User: The target is a bacterial NIPSNAP family protein.

Target sequence: MTAMSERIFELRTYVTNPGKLAALHRRFREHTLGLFERHGMEVVGFFTPTEGPDAERTLIYLLAFPDRATADQAWQNFRTDPDWIKAKDESEVDGPLMERIESQFLDPTDYSPVR

Starting nanobody, numbered sequentially along the chain: QVQLVESGGGLVQAGGSLRLSCAASGITISTFDMAWYRQDPGKQRALVARISSRGIIFYDDSVKGRFTISRDNAKNTVHLQMNSLKPEDTAVYYCNAQDALTDKFYWGQGTQVTVSS

Folding the sequences together gives this model.
């Protein structure tokens, strides 16, 4: 198996507004996971920090895509999905969930067990 | 280049009204969640009112029944109608556009609202 990138990864960090992490988890559990599957967006893992100033407001997850163009198209399809739009609006009837979202695209190293 | 330009602030007596406007260029607001925030000196910006791309509205409890947020996607504008103003409403008000899936946050330059007793 060659070390040339077979896939590209996207590390996403969601930091919620205070008190909104449980609602974000519920949206992911009840809606977002299914929408990722529908749009061919492979989830590598979901994590929360064990420590740090924003640990109680943070969700971190890693996605995998065949390439950047596929990632961009998948996000465009996801963004316009009526079921996503409905889930977002319903999750935010008591105010917005997100304070900030960070994203970084990554190539795996040749020694990475996830490739 | 994205710009959000607020207008309509000013000095008003307690009990009075103001209408804030936010004109957007460089983006089409129809896909963005739009909001008004306020900032007091030395404090972080606080959400006042928000209207989602689908028209779902949230108000902070302190302004419920007095303020009305609206959007006009055809004119690419957002408004905040501020009625029954109180001295504690004095602040700089900022227009905000937020994309739900990215770190794209756009802020206006702010407009001063001063409510005198």
């Amino acid at each position: 198996m060659t070390a040339m990138s077979e896939r590209i990864f996207e590390l996403r960090t969601y930091v919620t507004n205070p008190g909104k992490l449980a609602a974000l988890h519920r949206r992911f559990r009840e809606h977002t996971l299914g929408l990722f599957e529908r749009h061919g967006m492979e989830v590598v893992g979901f994590f929360t920090p064990t420590e740090g100033p924003d640990a109680e407001r943070t969700l971190i997850y890693l996605l995998a895509f065949p390439d950047r163009a596929t990632a961009d198209q998948a996000w465009q399809n996801f963004r316009t999905d009526p079921d996503w739009i409905k889930a977002k609006d319903e999750s935010e009837v008591d105010g917005p969930l997100m304070e900030r979202i960070e994203s970084q695209f990554l190539d795996p190293t040749d020694y990475s067990p996830v490739r | 280049q994205v710009q959000l330009v607020e207008s309509g602030g000013g000095l008003v007596q307690a009990g009075g009204s103001l209408r804030l406007s936010c004109a957007a260029s460089g983006i089409t607001i129809s896909t963005f969640d739009m909001a008004w925030y306020r900032q007091d000196p030395g404090k972080q910006r606080a959400l006042v009112a928000r209207i989602s791309s689908r028209g779902i509205i949230f108000y902070d409890d302190s302004v419920k029944g007095r303020f009305t947020i609206s959007r006009d996607n055809a004119k690419n504008t957002v408004h905040l109608q501020m009625n029954s103003l109180k001295p504690e409403d004095t602040a700089v008000y900022y227009c905000n556009a937020q994309d739900a899936l990215t770190d794209k946050f756009y802020w206006g330059q702010g407009t001063q609202v001063t409510v005198s007793s």

Advisor: All the structures and binding outcomes here are computed, not measured.

User: True or false: D33Y+D99H strengthens predicted binding to the target.

Advisor: False; predicted binding gets weaker. In the starting binder, Asp33 in CDR1 forms a salt bridge with target Lys88, and Asp99 in CDR3 forms another with target Arg79. The mutations remove both negative charges, and the variant cannot be placed reliably on the target. Either loss could be responsible. The starting sequence remains the working design.

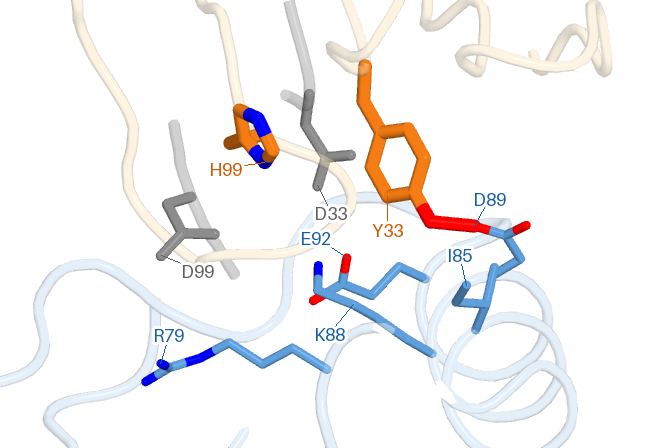
D33Y+D99H is shown near target Arg79, Lys88 and Glu92, with old side chains in gray, new ones in orange and target residues in blue. The close-ups each come from a single predicted structure, whose polar contacts are dashed; the text counts only contacts that most of the models share.

User: Is the binder predicted to be worse after D33N alone?

Advisor: Yes, it is expected to bind worse, and its position on the target becomes uncertain. Asparagine keeps the size of aspartate but drops the charge. That should ease any repulsion from nearby target Glu92, yet the salt bridge to Lys88 appears to matter more. Asp33 stays.

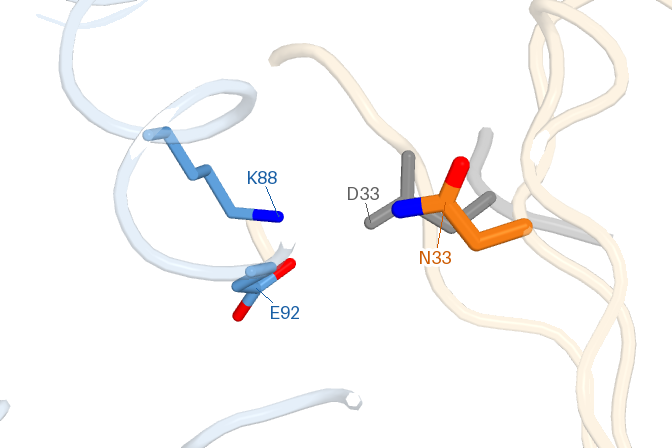
D33N is shown with target Lys88 and Glu92.

User: Does the D33Y variant lose predicted affinity?

Advisor: Yes, modelled affinity is lost, again with no dependable binding arrangement. A tyrosine ring could in principle lie along a lysine side chain, but it apparently cannot replace the charge pairing with target Lys88. So D33Y is unfavorable even without D99H, and it is dropped.

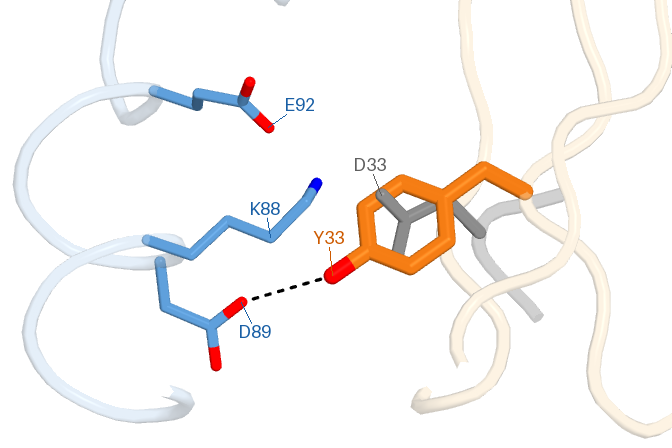
D33Y is shown with target Lys88, Asp89 and Glu92.

User: True or false: D33K improves computed binding.

Advisor: False; computed binding weakens, and no clear pose emerges. Lysine might pair with target Glu92, but it would also face the positive charge of Lys88. Since neutral, aromatic and positive replacements all fare worse, binder position 33 probably needs its negative charge. The working design is unchanged.

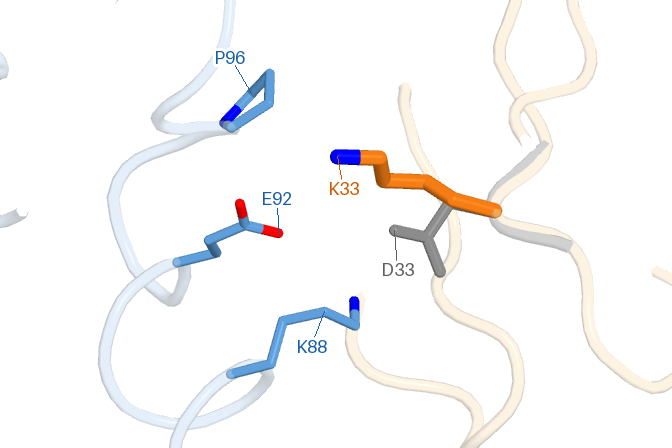
The D33K variant is laid onto the earlier design's pose, beside target Lys88, Glu92 and Pro96.

User: Is I56D+F58W expected to bind worse than the working design?

Advisor: Yes, the prediction is worse. In the binder's CDR2, Ile56 rests against target Asp89, and Phe58 lies over the target loop at Asp94 and Gly95. The variant has no trustworthy pose. An aspartate at 56 may repel Asp89, and tryptophan may be too bulky for the loop, but their effects cannot be separated. Neither is kept.

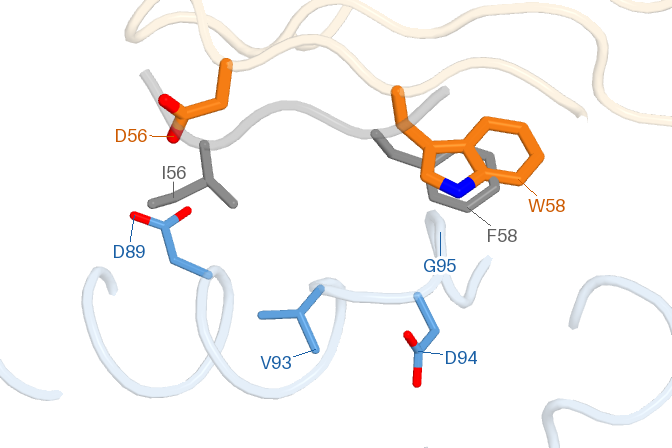
I56D+F58W is shown with target Asp89, Val93, Asp94 and Gly95.

User: Does the A100P variant lose affinity in the predictions?

Advisor: No, it gains a great deal of predicted affinity. Binder Ala100, in CDR3, sits against target Lys88, whereas the proline only grazes Lys88 and Arg79. The larger changes lie elsewhere. Binder Asp103 gains a salt bridge to target Arg12, framework Tyr37 gains a hydrogen bond to target Asn17, and binder Arg50 settles against target Glu92.

In exchange, binder Asp99 loses its bridge to Arg79, and binder Leu101 gives up its backbone hydrogen bond to Arg12 and its contact with target Trp75. Proline restricts the backbone, so it probably holds CDR3 in a shape that fits better overall. This variant becomes the working design.

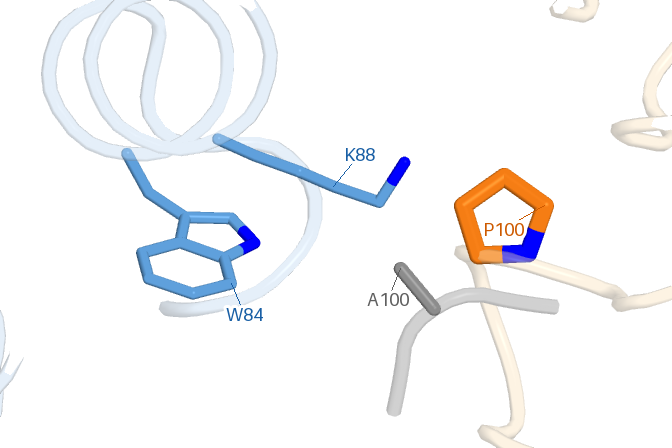
A100P is shown with target Trp84 and Lys88.

User: True or false: adding F58L+D103E strengthens modelled binding.

Advisor: False; modelled binding gets much weaker, and the complex is no longer well defined. In the working design, Asp103 bridges both target Arg12 and Arg79 and leans on Ile101. Glutamate keeps the charge but reaches farther, which may spoil that geometry. Leucine at 58 also removes the flat ring lying over target Asp94 and Gly95. Either could explain the drop, and both are discarded.

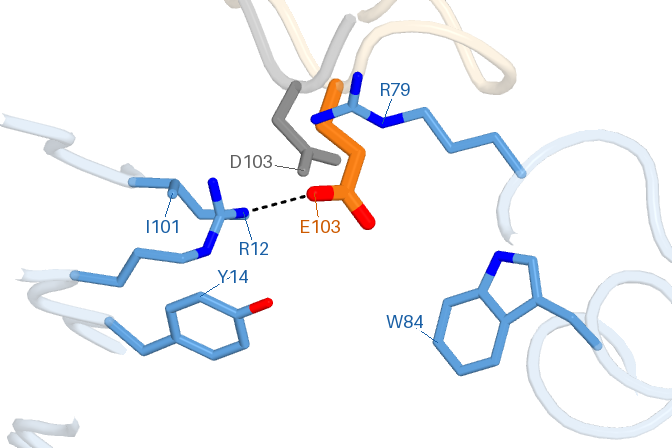
The D103E mutation is shown with target Arg12, Tyr14, Arg79, Trp84 and Ile101.

User: Does F58Y make this a worse binder in the predictions?

Advisor: No, it is expected to bind about the same. Tyrosine covers target Asp94 and Gly95 as phenylalanine does, and its hydroxyl finds no new partner. Binder Arg50 loses some close packing with target Glu92, at no evident cost. Either ring seems to suit this loop, and the working design keeps Phe58 for now.

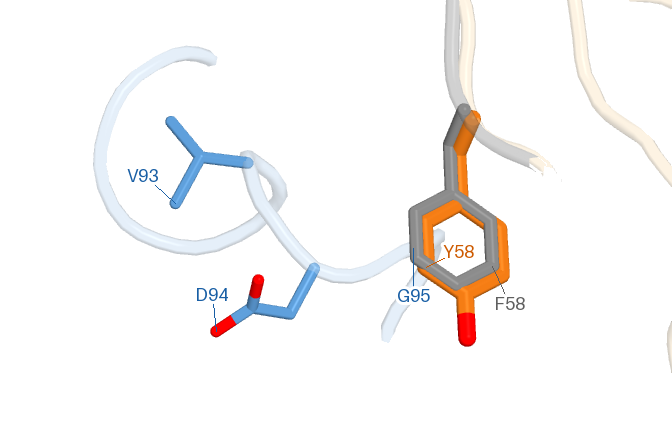
F58Y is shown with target Val93, Asp94 and Gly95.

User: Does the T31I variant lose computed affinity?

Advisor: Yes, computed affinity is lost. Neither threonine nor isoleucine at this CDR1 position makes lasting contact with the target, so the contacts do not explain the result. An effect on the loop's shape is possible, but that is a guess. Thr31 stays.

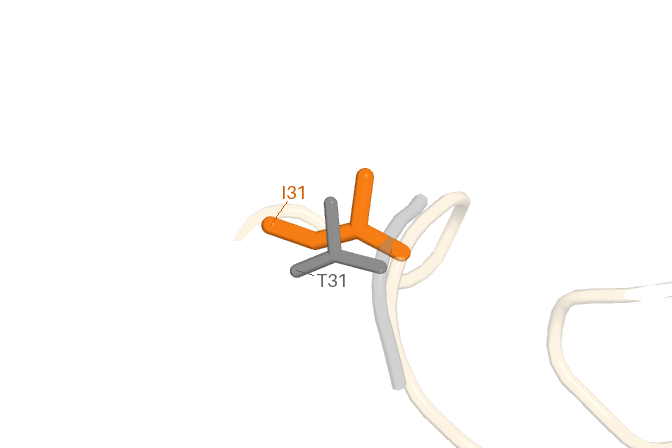
T31I is shown, with no target residue close enough to be drawn.

User: True or false: T102I strengthens predicted binding.

Advisor: False; predicted binding gets far weaker. Binder Thr102 only brushes target Arg79, yet with isoleucine the binder has no reliable placement. That light contact hardly accounts for so large a loss. Position 102 lies between binder Leu101 and Asp103, which both engage Arg79, so a bigger, nonpolar side chain may disturb this stretch of CDR3. The mutation is dropped.

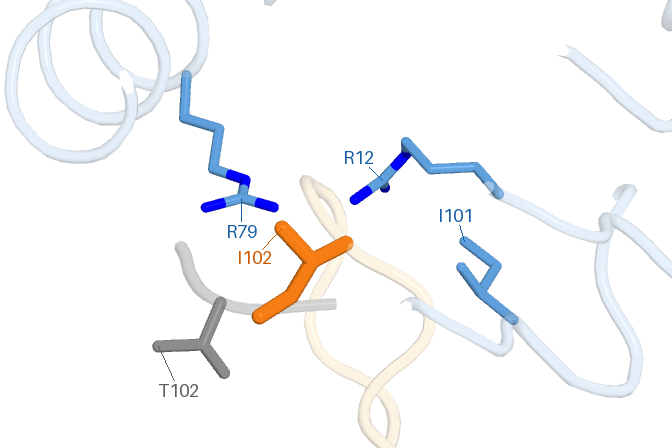
The T102I variant is laid onto the earlier design's pose, beside target Arg12, Arg79 and Ile101.

User: Is F58Y+Q98Y predicted to bind worse than the working design?

Advisor: No, it is predicted to bind better. Binder Tyr58 keeps the contacts with target Asp94 and Gly95. In CDR3, Gln98 lightly touches target Pro96 and Met98, while the new tyrosine lightly touches Lys88 and Ile101 instead. Because F58Y alone makes little difference, the gain probably comes from Q98Y or from the combination, though such faint contacts do not explain it well. Both mutations join A100P in the working design.

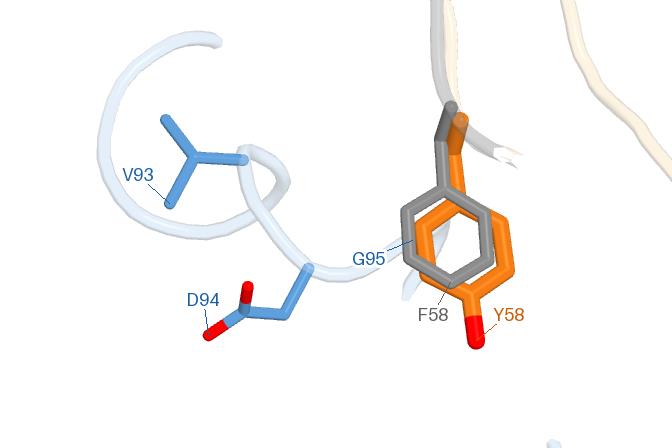
The F58Y mutation is shown with target Val93, Asp94 and Gly95.

User: Does the R50E+L101P variant lose modelled affinity?

Advisor: Yes, a large amount of modelled affinity is lost. Binder Arg50, in CDR2, forms a salt bridge with target Glu92 and lies against Pro96, although it is also near the positive Lys88. Glutamate keeps only the Pro96 contact. At binder position 101, proline preserves the backbone hydrogen bond to target Arg79. The broken salt bridge is the more visible cause, but the proline may also strain CDR3. Neither mutation is carried forward.

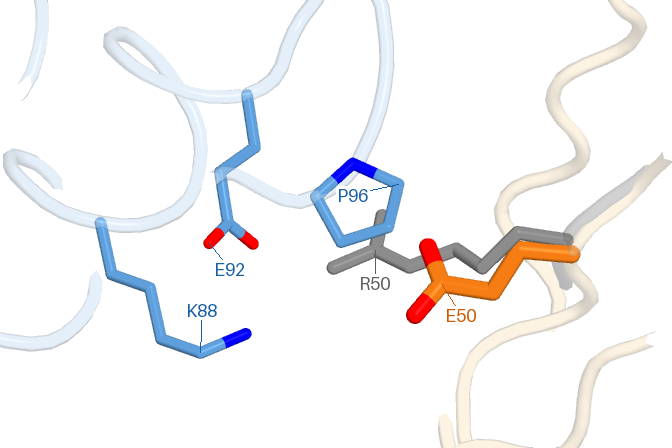
The R50E mutation is shown with target Lys88, Glu92 and Pro96.

User: True or false: R54F is expected to strengthen binding.

Advisor: False; expected binding is much weaker. Arg54, in the binder's CDR2, does two jobs in the working design: it rests on target Ile85 and forms a salt bridge with Asp89 on the same helix. Phenylalanine keeps the nonpolar contact but cannot pair with the acid. That suggests the charge is an important part of its contribution, and Arg54 stays.

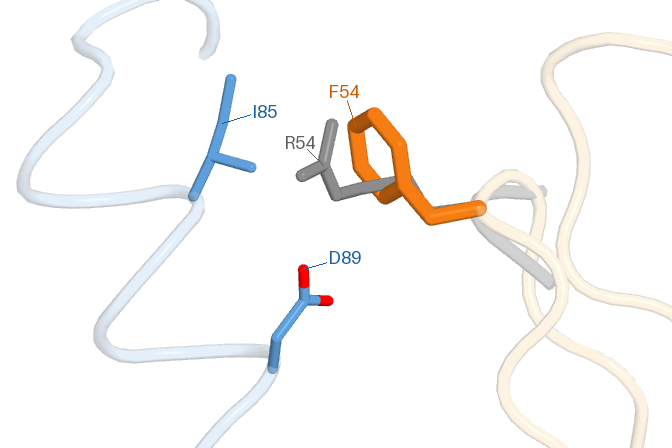
R54F is shown with target Ile85 and Asp89.

User: Is the binder worse after D103S, going by the predictions?

Advisor: Yes, it is predicted to bind worse. Serine still reaches target Arg12 and Arg79 and still touches Ile101, but both salt bridges become neutral hydrogen bonds. Binder Tyr98 nestles closer to target Ile101, which is not enough to compensate. A site between two arginines appears to prefer a full negative charge, so Asp103 is retained.

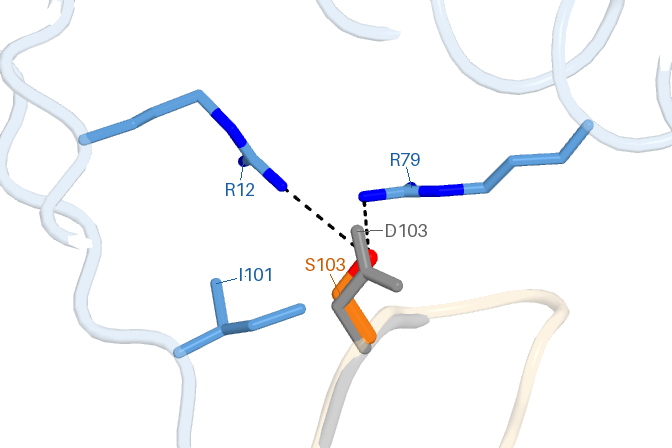
D103S is shown with target Arg12, Arg79 and Ile101.

User: Does the Y98L+F105S variant lose predicted affinity?

Advisor: Yes, predicted affinity falls sharply. Binder Phe105, in CDR3, spreads across target Met98, Glu99, Arg100 and Ile101, and the small serine holds none of them. Leucine at binder position 98 also loses the tyrosine's light contacts. Binder Tyr58 gains contact with target Pro96, without rescuing the variant. Losing the broad Phe105 surface is the likelier cause, though the mutations are not separated. Both rings stay.

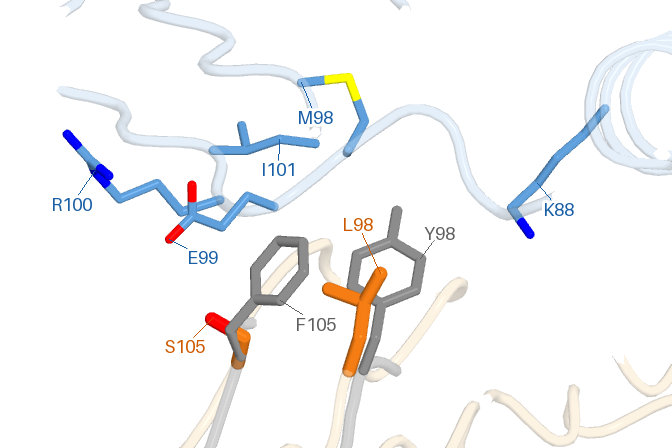
Y98L+F105S is shown with target Lys88, Met98, Glu99, Arg100 and Ile101.

User: True or false: Y58D strengthens computed binding.

Advisor: False; computed binding gets far weaker. Binder Tyr58 covers target Asp94 and Gly95, while aspartate touches only Gly95. Glycine leaves the backbone open for a flat ring to lie on. Aspartate offers little such surface and brings a negative charge toward an acidic loop, and both features probably hurt. Tyr58 is kept.

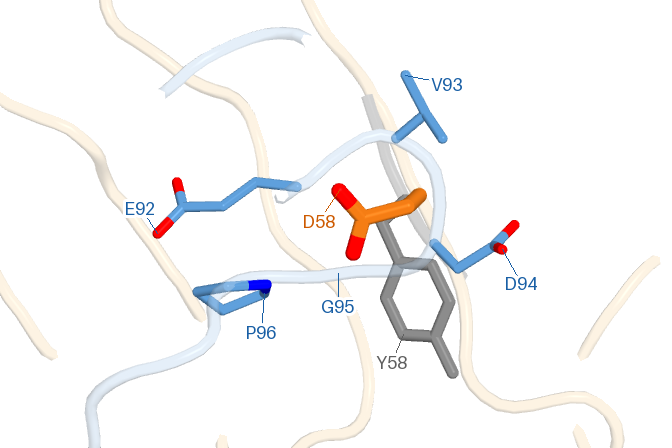
Y58D is shown with target Glu92, Val93, Asp94, Gly95 and Pro96.

User: Which design is best overall?

Advisor: The one carrying F58Y+Q98Y+A100P. It is predicted to bind far better than the starting nanobody, and its interface is modelled with confidence.

Its sequence is: QVQLVESGGGLVQAGGSLRLSCAASGITISTFDMAWYRQDPGKQRALVARISSRGIIYYDDSVKGRFTISRDNAKNTVHLQMNSLKPEDTAVYYCNAYDPLTDKFYWGQGTQVTVSS

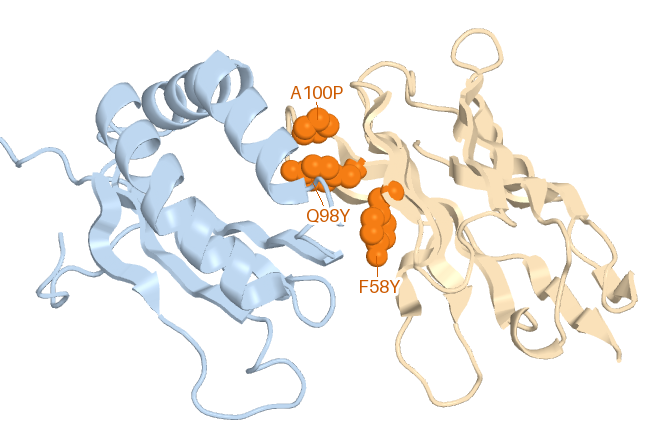
The whole final complex is shown with the target in pale blue, the binder in pale orange and the side chains that differ from the start as orange spheres.

User: What does this target want from a binder?

Advisor: The predictions favor matched charges. Binder Asp33 pairs with target Lys88, and Asp103 with Arg12 and Arg79. Binder Arg54 pairs with target Asp89, and Arg50 with Glu92, although Arg50 is only changed alongside another mutation.

They also favor flat aromatic side chains: phenylalanine or tyrosine at binder position 58 over target Asp94 and Gly95, and Phe105 across target Met98 to Ile101. In CDR3, Pro100 gives the largest gain, probably by shaping the loop, and Tyr98 appears to help. Supporting contacts come from binder Tyr37 with target Asn17, Leu47 with Pro96, Ile56 with Asp89, and the Leu101 backbone with Arg79.

The predictions argue against neutralizing or reversing those paired charges, replacing the rings with small polar residues, and putting isoleucine at binder position 31 or 102, where the threonines matter despite little or no contact with the target.